Student: The target is a DUF86 domain-containing protein from Coriobacteriia: MNEKEADAIAQIAMYCEKIKRAQEKFFPTKDLFNEEALYRDGCAFYVQQIGEHVNDLSEGFIAAHAEIPWHQIRGFRNVIAHAYGNVDAEILWETITEDIPRLAEFCIHLQDERL

The starting binder is a nanobody: QVQLQESGGGLEQAGDSLRLSCAASGLTYSIGSMGWFRQAPGKEREFVAYIRRLFGDTYYTNSVKGRFTISRDNAKNTVYLQMNSLKPEDTAVYYCARPKNPDGIDSPESYDYWGQGTQVTVSS

In silico complex, binder last:
Amino acid sequence: MNEKEADAIAQIAMYCEKIKRAQEKFFPTKDLFNEEALYRDGCAFYVQQIGEHVNDLSEGFIAAHAEIPWHQIRGFRNVIAHAYGNVDAEILWETITEDIPRLAEFCIHLQDERL
Amino acid sequence: QVQLQESGGGLEQAGDSLRLSCAASGLTYSIGSMGWFRQAPGKEREFVAYIRRLFGDTYYTNSVKGRFTISRDNAKNTVYLQMNSLKPEDTAVYYCARPKNPDGIDSPESYDYWGQGTQVTVSS
Repeated sequence: MNEKEADAIAQIAMYCEKIKRAQEKFFPTKDLFNEEALYRDGCAFYVQQIGEHVNDLSEGFIAAHAEIPWHQIRGFRNVIAHAYGNVDAEILWETITEDIPRLAEFCIHLQDERL
Repeated sequence: QVQLQESGGGLEQAGDSLRLSCAASGLTYSIGSMGWFRQAPGKEREFVAYIRRLFGDTYYTNSVKGRFTISRDNAKNTVYLQMNSLKPEDTAVYYCARPKNPDGIDSPESYDYWGQGTQVTVSS
């Protein structure tokens, strides 16, 4: 993993941690998520940033770590337009509660392997 | 507003195969994680299969493991249930449903949008 890729992984991990902290602060219920715009908007921004940083991963890196659906995660960069203007609040909630913890675990494990 | 539409049901003989489809309508919506349920006459809705949106993990009730396969096509915004080696006890109305959250995937109460259902009938 080169330095640009290592930095991208560190950024992705940082935004995953920000989502985790938001979940802990708001006692992660779906009803509160739907009611609290600051909570929802903050998580949407963090999810978007995760998607943007995938752009710094090479195709070689992506192929070597195919257990993570990197091409679909890149699509996170569009989540704000959908989450605020329509129904994708359901997808955002699923992403932050189900998908982000798994992505975070991968990123932390990968950083630990570099020693 | 998301609308779920099942299709592909029909009358089959035991041992045959059938493929159900669940499509989400609404140009601004993505189909998320999805569950398939079935309801035989006089019985409660029963969990059949579940697929996660992002990582694609799949889960099945024991009676269909090895016979049924759930899959998704994100480009078509569609989830499929491939049903092989059909048995008379598979006869039911099949529903696709969208979960409220990741917990309780085998419980109908954990779902907030349901399709209208498609009839599958398997004769001996």

Where do they meet?

Tutor: On a mostly helical face of the target, where acidic Glu90, Glu94, Glu98 and Asp99 accompany basic Lys30 and Arg102 and nonpolar Ile68, Pro69, Phe76 and Ile91. Numbering is sequential along each chain, with no antibody scheme. All structures and binding outcomes here are computed, not measured. Each mutant is compared with the parent sequence, the best design so far.

Student: Take Y29Q, D57N and P99I in the binder. Asp57 forms a salt bridge with target Arg102, while Tyr29 and Pro99 graze target Asp88 and Lys30.

Tutor: That mutant ranks far worse, with no reliable placement. Losing Asp57's charge may contribute, but the mutations cannot be separated.

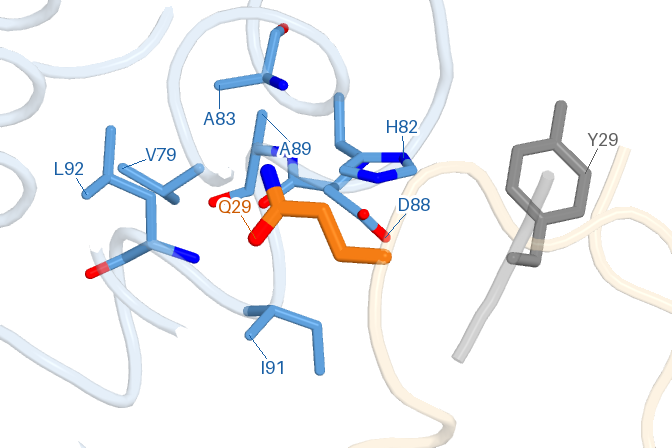
Y29Q laid onto the parent's pose near target Val79, Asp88 and Ile91, with old side chains gray, new ones orange and target residues blue. Each close-up shows one of several predicted models, with close polar atoms joined by dashes; the discussion ignores those that don't recur across predictions.

Student: What about S33I and L54I? Ser33 in CDR1 hydrogen-bonds to target Glu94, and Leu54 in CDR2 rests on target Pro69, Ile73, Phe76 and Asp99.

Tutor: The pair is predicted to be neutral, so the parent stays. Ile33 keeps a backbone hydrogen bond to Glu94, and Ile54 meets target Gln72, Phe76 and Asp99. Isoleucine seems to offer comparable packing.

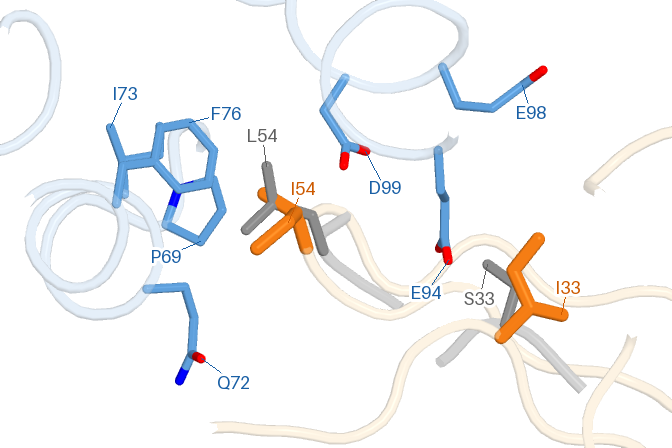
L54I and S33I beside target Gln72, Phe76, Glu94 and Asp99.

Student: And R98W? This CDR3 arginine lies against target Glu90.

Tutor: It ranks worse. The tryptophan leans on target Ile91 instead, and a positive charge probably suits these acidic surroundings better.

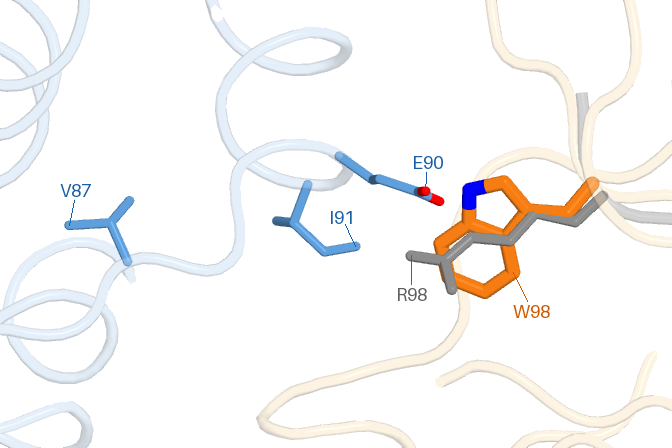
R98W near target Val87, Glu90 and Ile91.

Student: Consider Y29L, D57E and P102H. Tyr29 skims target Asp88, Asp57 pairs with target Arg102, and Pro102 in CDR3 contacts target Glu98.

Tutor: This mutant is less likely to bind, by the model. Glu57 preserves the salt bridge and His102 adds target Glu94, while binder Arg98 leaves target Glu90. These shifts reveal no clear cause.

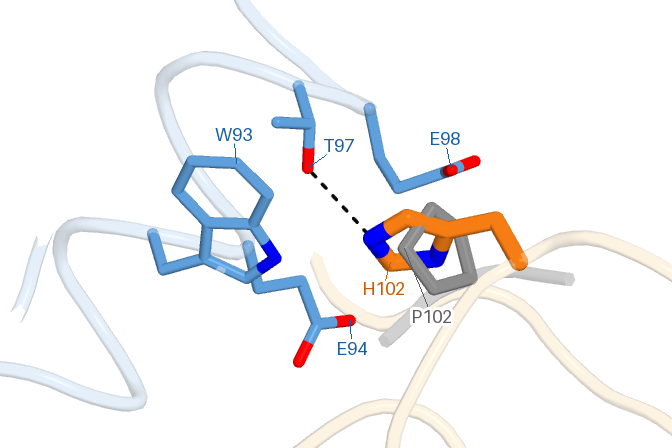
P102H beside target Trp93, Glu94, Thr97 and Glu98.

Student: How do Y50K, R52V and K100R fare? Tyr50 brushes target Glu98, Arg52 forms a salt bridge with it, and Lys100 has a backbone-mediated hydrogen bond with target Lys30.

Tutor: They are predicted to be strongly deleterious, and the binding geometry is uncertain. Valine cannot replace Arg52's salt bridge, which is one possible reason.

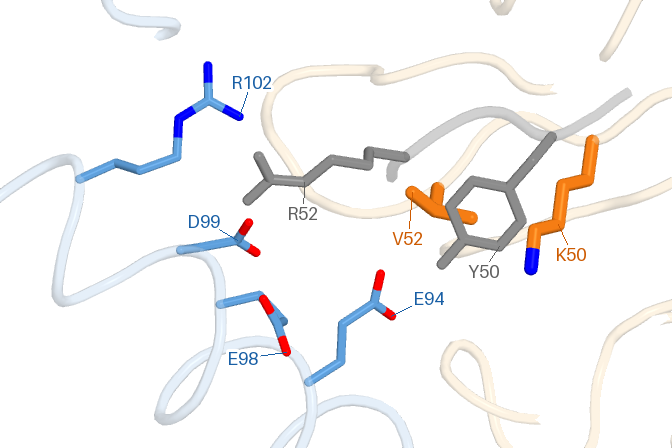
R52V and Y50K near target Glu94, Glu98, Asp99 and Arg102.

Student: What of Y50H with S110N? Tyr50 only skims target Glu98, and Ser110 in CDR3 has no lasting contact.

Tutor: The mutant ranks better and becomes the parent sequence. Neither new residue touches the target consistently, although binder Tyr29 now meets target Val79. Any benefit may be indirect, through loop positioning.

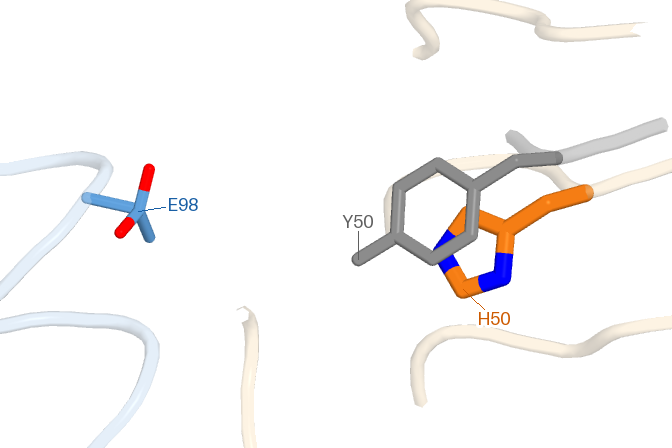
Y50H near target Glu98.

Student: Suppose we add G32R, S33N and R52P. Gly32 grazes target Ile91, while Ser33 and Arg52 now both engage target Glu94, by hydrogen bond and salt bridge.

Tutor: That is much less likely to bind, by the model, which finds no dependable pose. Proline removes the charge and restricts the backbone, though either CDR1 mutation could also matter.

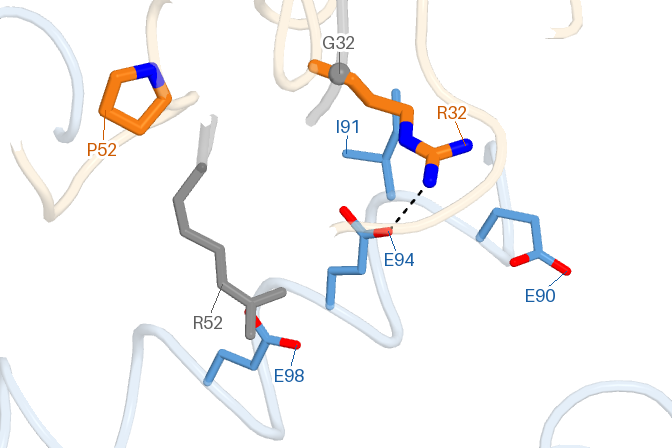
G32R and R52P near target Ile91, Glu94 and Glu98.

Student: And S33G, R53T and N101D? Ser33 bonds to target Glu94. Arg53 packs against target Ile91, hydrogen-bonds to Thr95 and pairs with Asp99. Asn101 brushes target Lys30 and Trp93.

Tutor: Together they rank far worse, without a trustworthy complex. Removing polar contacts while making the binder more negative plausibly suits this acidic face poorly.

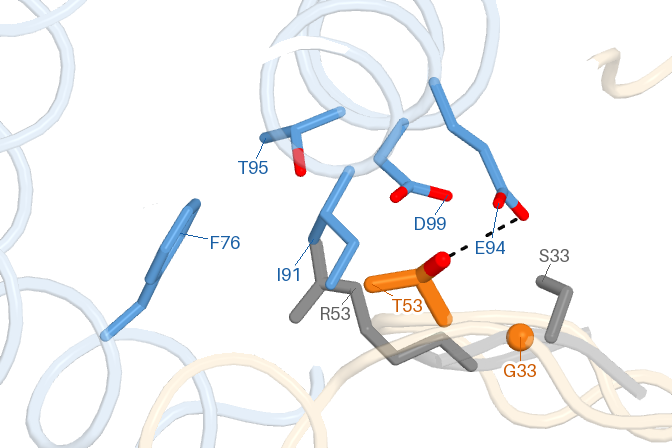
R53T and S33G near target Ile91, Glu94, Thr95 and Asp99.

Student: What does P99I do alone? This CDR3 proline just reaches target Glu90.

Tutor: It is predicted to be beneficial and is carried forward. Ile99 only grazes target Glu90 and Glu94, but neighbouring Lys100 now rests on Glu90. Replacing proline may let the loop settle differently, and probably does not explain the earlier triple mutant's poor ranking.

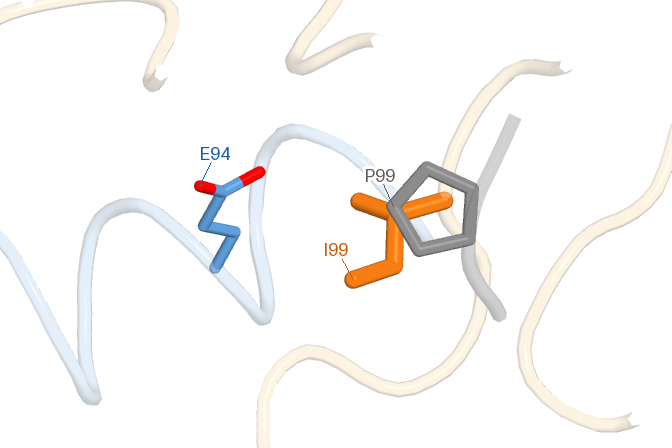
P99I beside target Glu94.

Student: How about Y29S and N101E? Tyr29 now hydrogen-bonds to the backbone of target Gly75 and packs there and on Asn78, Val79 and Ile91. Asn101 has no steady partner.

Tutor: The ranking is essentially unchanged, and the parent stays. Ser29 hydrogen-bonds to target Asp88, and Glu101 brushes target Lys30. The new bond may offset the lost ring.

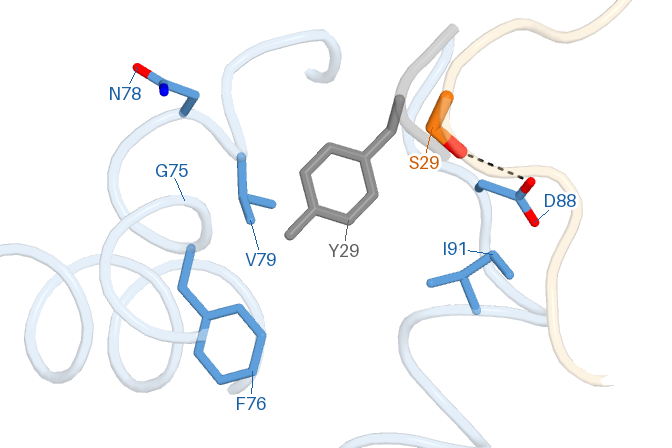
Y29S near target Gly75, Val79, Asp88 and Ile91.

Student: Take L54Y and Y113L. Leu54 sits among target Pro69, Gln72, Ile73, Phe76 and Asp99, and Tyr113 in CDR3 skims target Glu90.

Tutor: This pair ranks far worse, with no convincing docking. Tyrosine may be too bulky at 54, though Y113L could share responsibility.

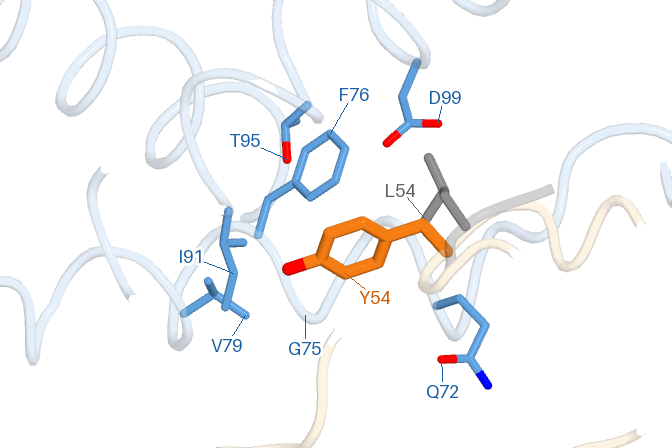
L54Y near target Gln72, Phe76, Thr95 and Asp99.

Student: What about S30R, F55Y and D57R? Ser30 grazes target Ile91. Phe55 in CDR2 lies on target Ile68, Pro69, Asp99 and Arg102, and Asp57 pairs with that arginine.

Tutor: The prediction is strongly deleterious, and placement is unreliable. Arg57 would face a like charge, a plausible contributor.

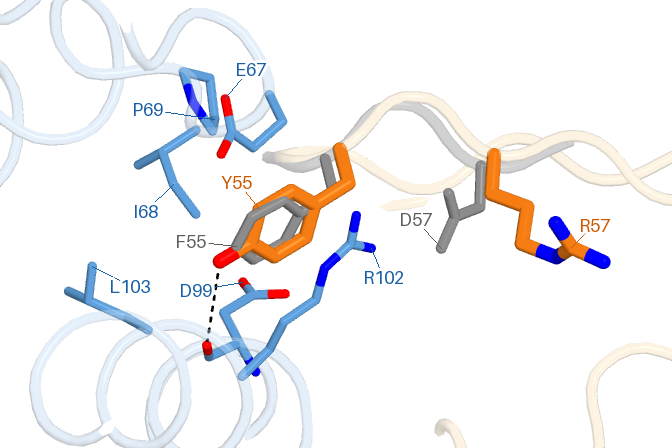
F55Y and D57R near target Ile68, Pro69, Asp99 and Arg102.

Student: And R52K, L54I and D112N? Arg52 pairs with target Glu94, Leu54 occupies the patch around target Phe76, and Asp112 in CDR3 sits near the like charge of target Glu90.

Tutor: This mutant is more likely to bind, by the model, and is the new parent sequence. Lys52 bridges target Glu94 and Glu98, Ile54 retains target Phe76 and Asp99, and Asn112 is uncharged beside Glu90. Better charge matching is a reasonable explanation, but no single mutation can be credited.

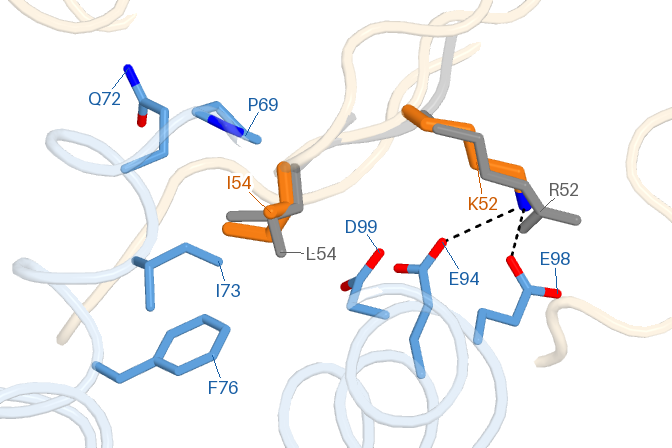
L54I and R52K near target Phe76, Glu94, Glu98 and Asp99.

Student: Consider S30D and F55H. Ser30 brushes target Ile91, and Phe55 covers target Ile68, Pro69, Asp99 and Arg102.

Tutor: They rank far worse. His55 keeps only Pro69 and Arg102, while Asp30 still grazes Ile91. A smaller, more polar ring may fit poorly, and the added acid could also cost.

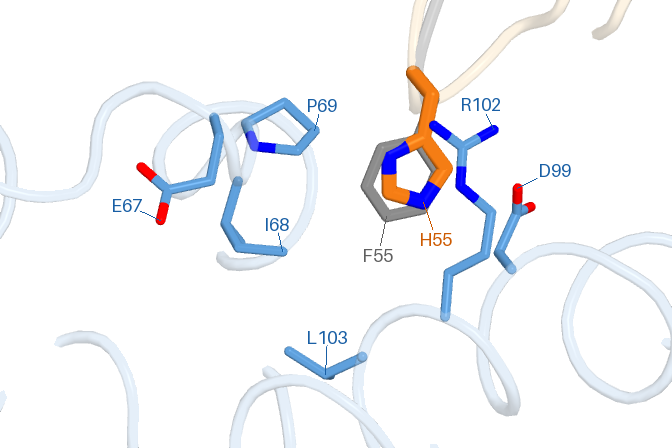
F55H near target Ile68, Pro69, Asp99 and Arg102.

Student: What happens with G32Q, F55Y and I99A? Gly32 and Ile99 skim target Ile91 and Glu94 respectively, and Phe55 has the same partners.

Tutor: They are predicted to be strongly deleterious. Gln32 packs on Ile91, and Tyr55 hydrogen-bonds to the backbone of target Asp99 and Leu103 but leaves target Ile68. Binder Tyr29 loses its bond to target Gly75, and Lys52 its bridge to Glu94. The new contacts apparently fail to compensate.

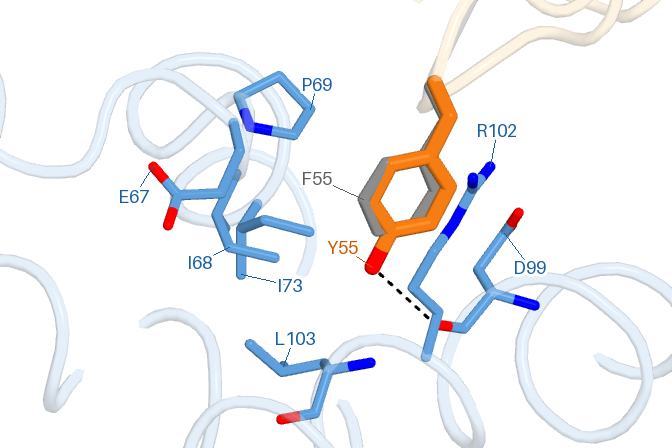
F55Y near target Ile68, Asp99, Arg102 and Leu103.

Student: And Y29F alone? Tyr29 bonds to the backbone of target Gly75 and packs on Asn78, Val79 and Ile91.

Tutor: It ranks worse. Phe29 keeps the packing but cannot make the hydrogen bond, suggesting that the hydroxyl matters. Serine, tolerated in the earlier double mutant, also has one.

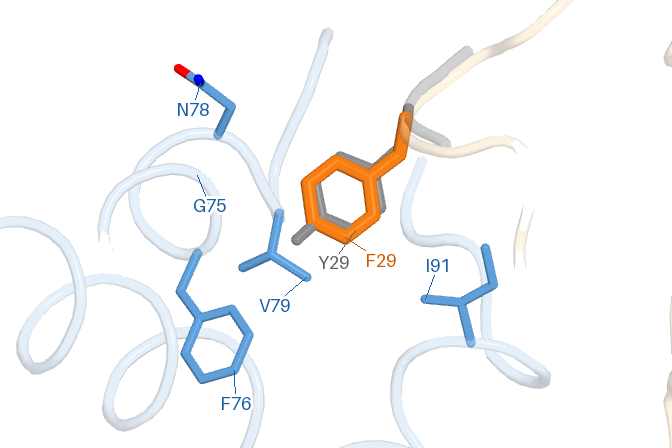
Y29F beside target Gly75, Asn78, Val79 and Ile91.

Student: What about F55I, replacing the ring that rests on target Ile68, Pro69, Asp99 and Arg102?

Tutor: It is far less likely to bind, by the model, and no pose is credible. A short, branched side chain probably cannot cover that surface.

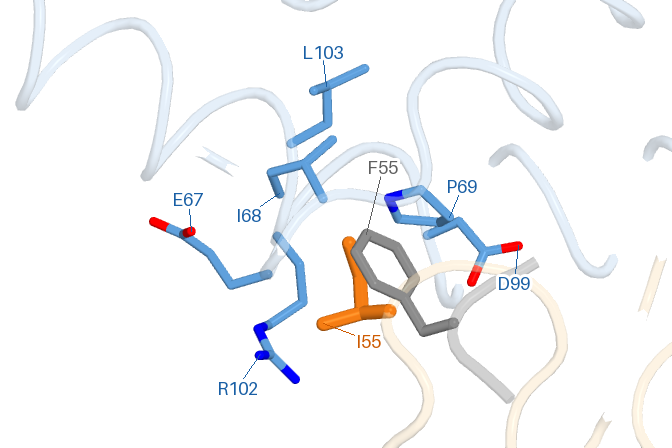
F55I near target Ile68, Pro69, Asp99 and Arg102.

Student: And F55M, replacing the same ring with a flexible chain?

Tutor: That ranks far worse. Met55 reaches target Pro69, Asp99 and Arg102 but misses Ile68, as histidine and tyrosine do. The site seems to need phenylalanine's shape as well as its nonpolar character.

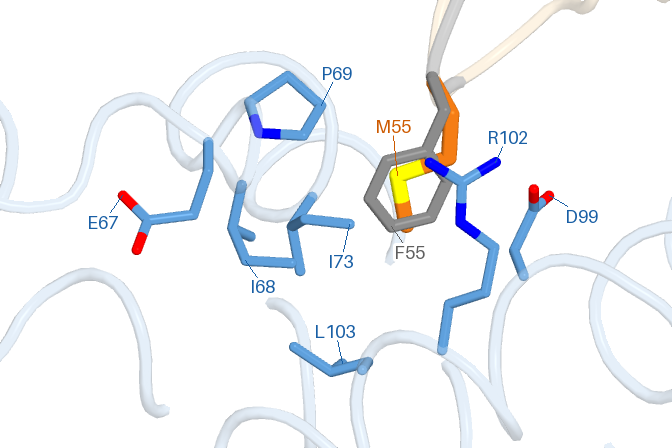
F55M near target Ile68, Pro69, Asp99 and Arg102.

Student: Which design is best overall?

Tutor: The one carrying Y50H, R52K, L54I, P99I, S110N and D112N. It ranks far better than the start, with a confidently predicted interface: QVQLQESGGGLEQAGDSLRLSCAASGLTYSIGSMGWFRQAPGKEREFVAHIKRIFGDTYYTNSVKGRFTISRDNAKNTVYLQMNSLKPEDTAVYYCARIKNPDGIDSPENYNYWGQGTQVTVSS

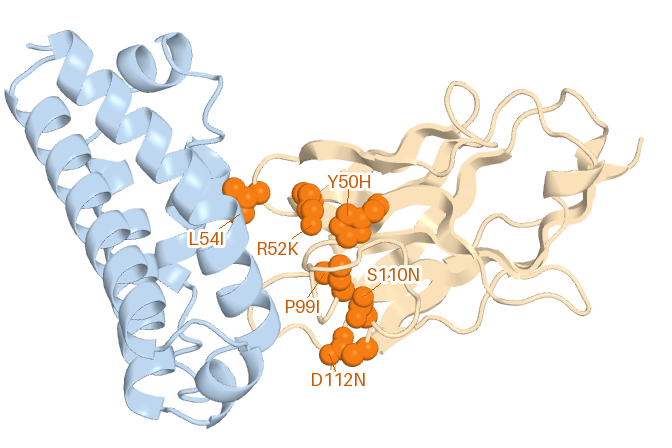
The final complex, with the target pale blue, the binder pale orange and side chains that differ from the start as orange spheres.

Student: So what does this target want from a binder?

Tutor: The predictions favor Phe55 over target Ile68 and Pro69, an aliphatic residue at 54 against target Phe76, and a hydroxyl at 29, with tyrosine reaching target Gly75. They favor matched charges too: Lys52 with target Glu94 and Glu98, Arg98 with target Asp88, and Asp57 with target Arg102. Ser33 and Arg53 supply hydrogen bonds to target Glu94 and Thr95, and isoleucine is preferred to proline at binder position 99.

The clearest things to avoid are replacing Phe55, removing Tyr29's hydroxyl and putting tryptophan at 98. Combined mutants also caution, less certainly, against bulk at 54, losing the charges at 52, 53 and 57, and leaving an acid beside target Glu90.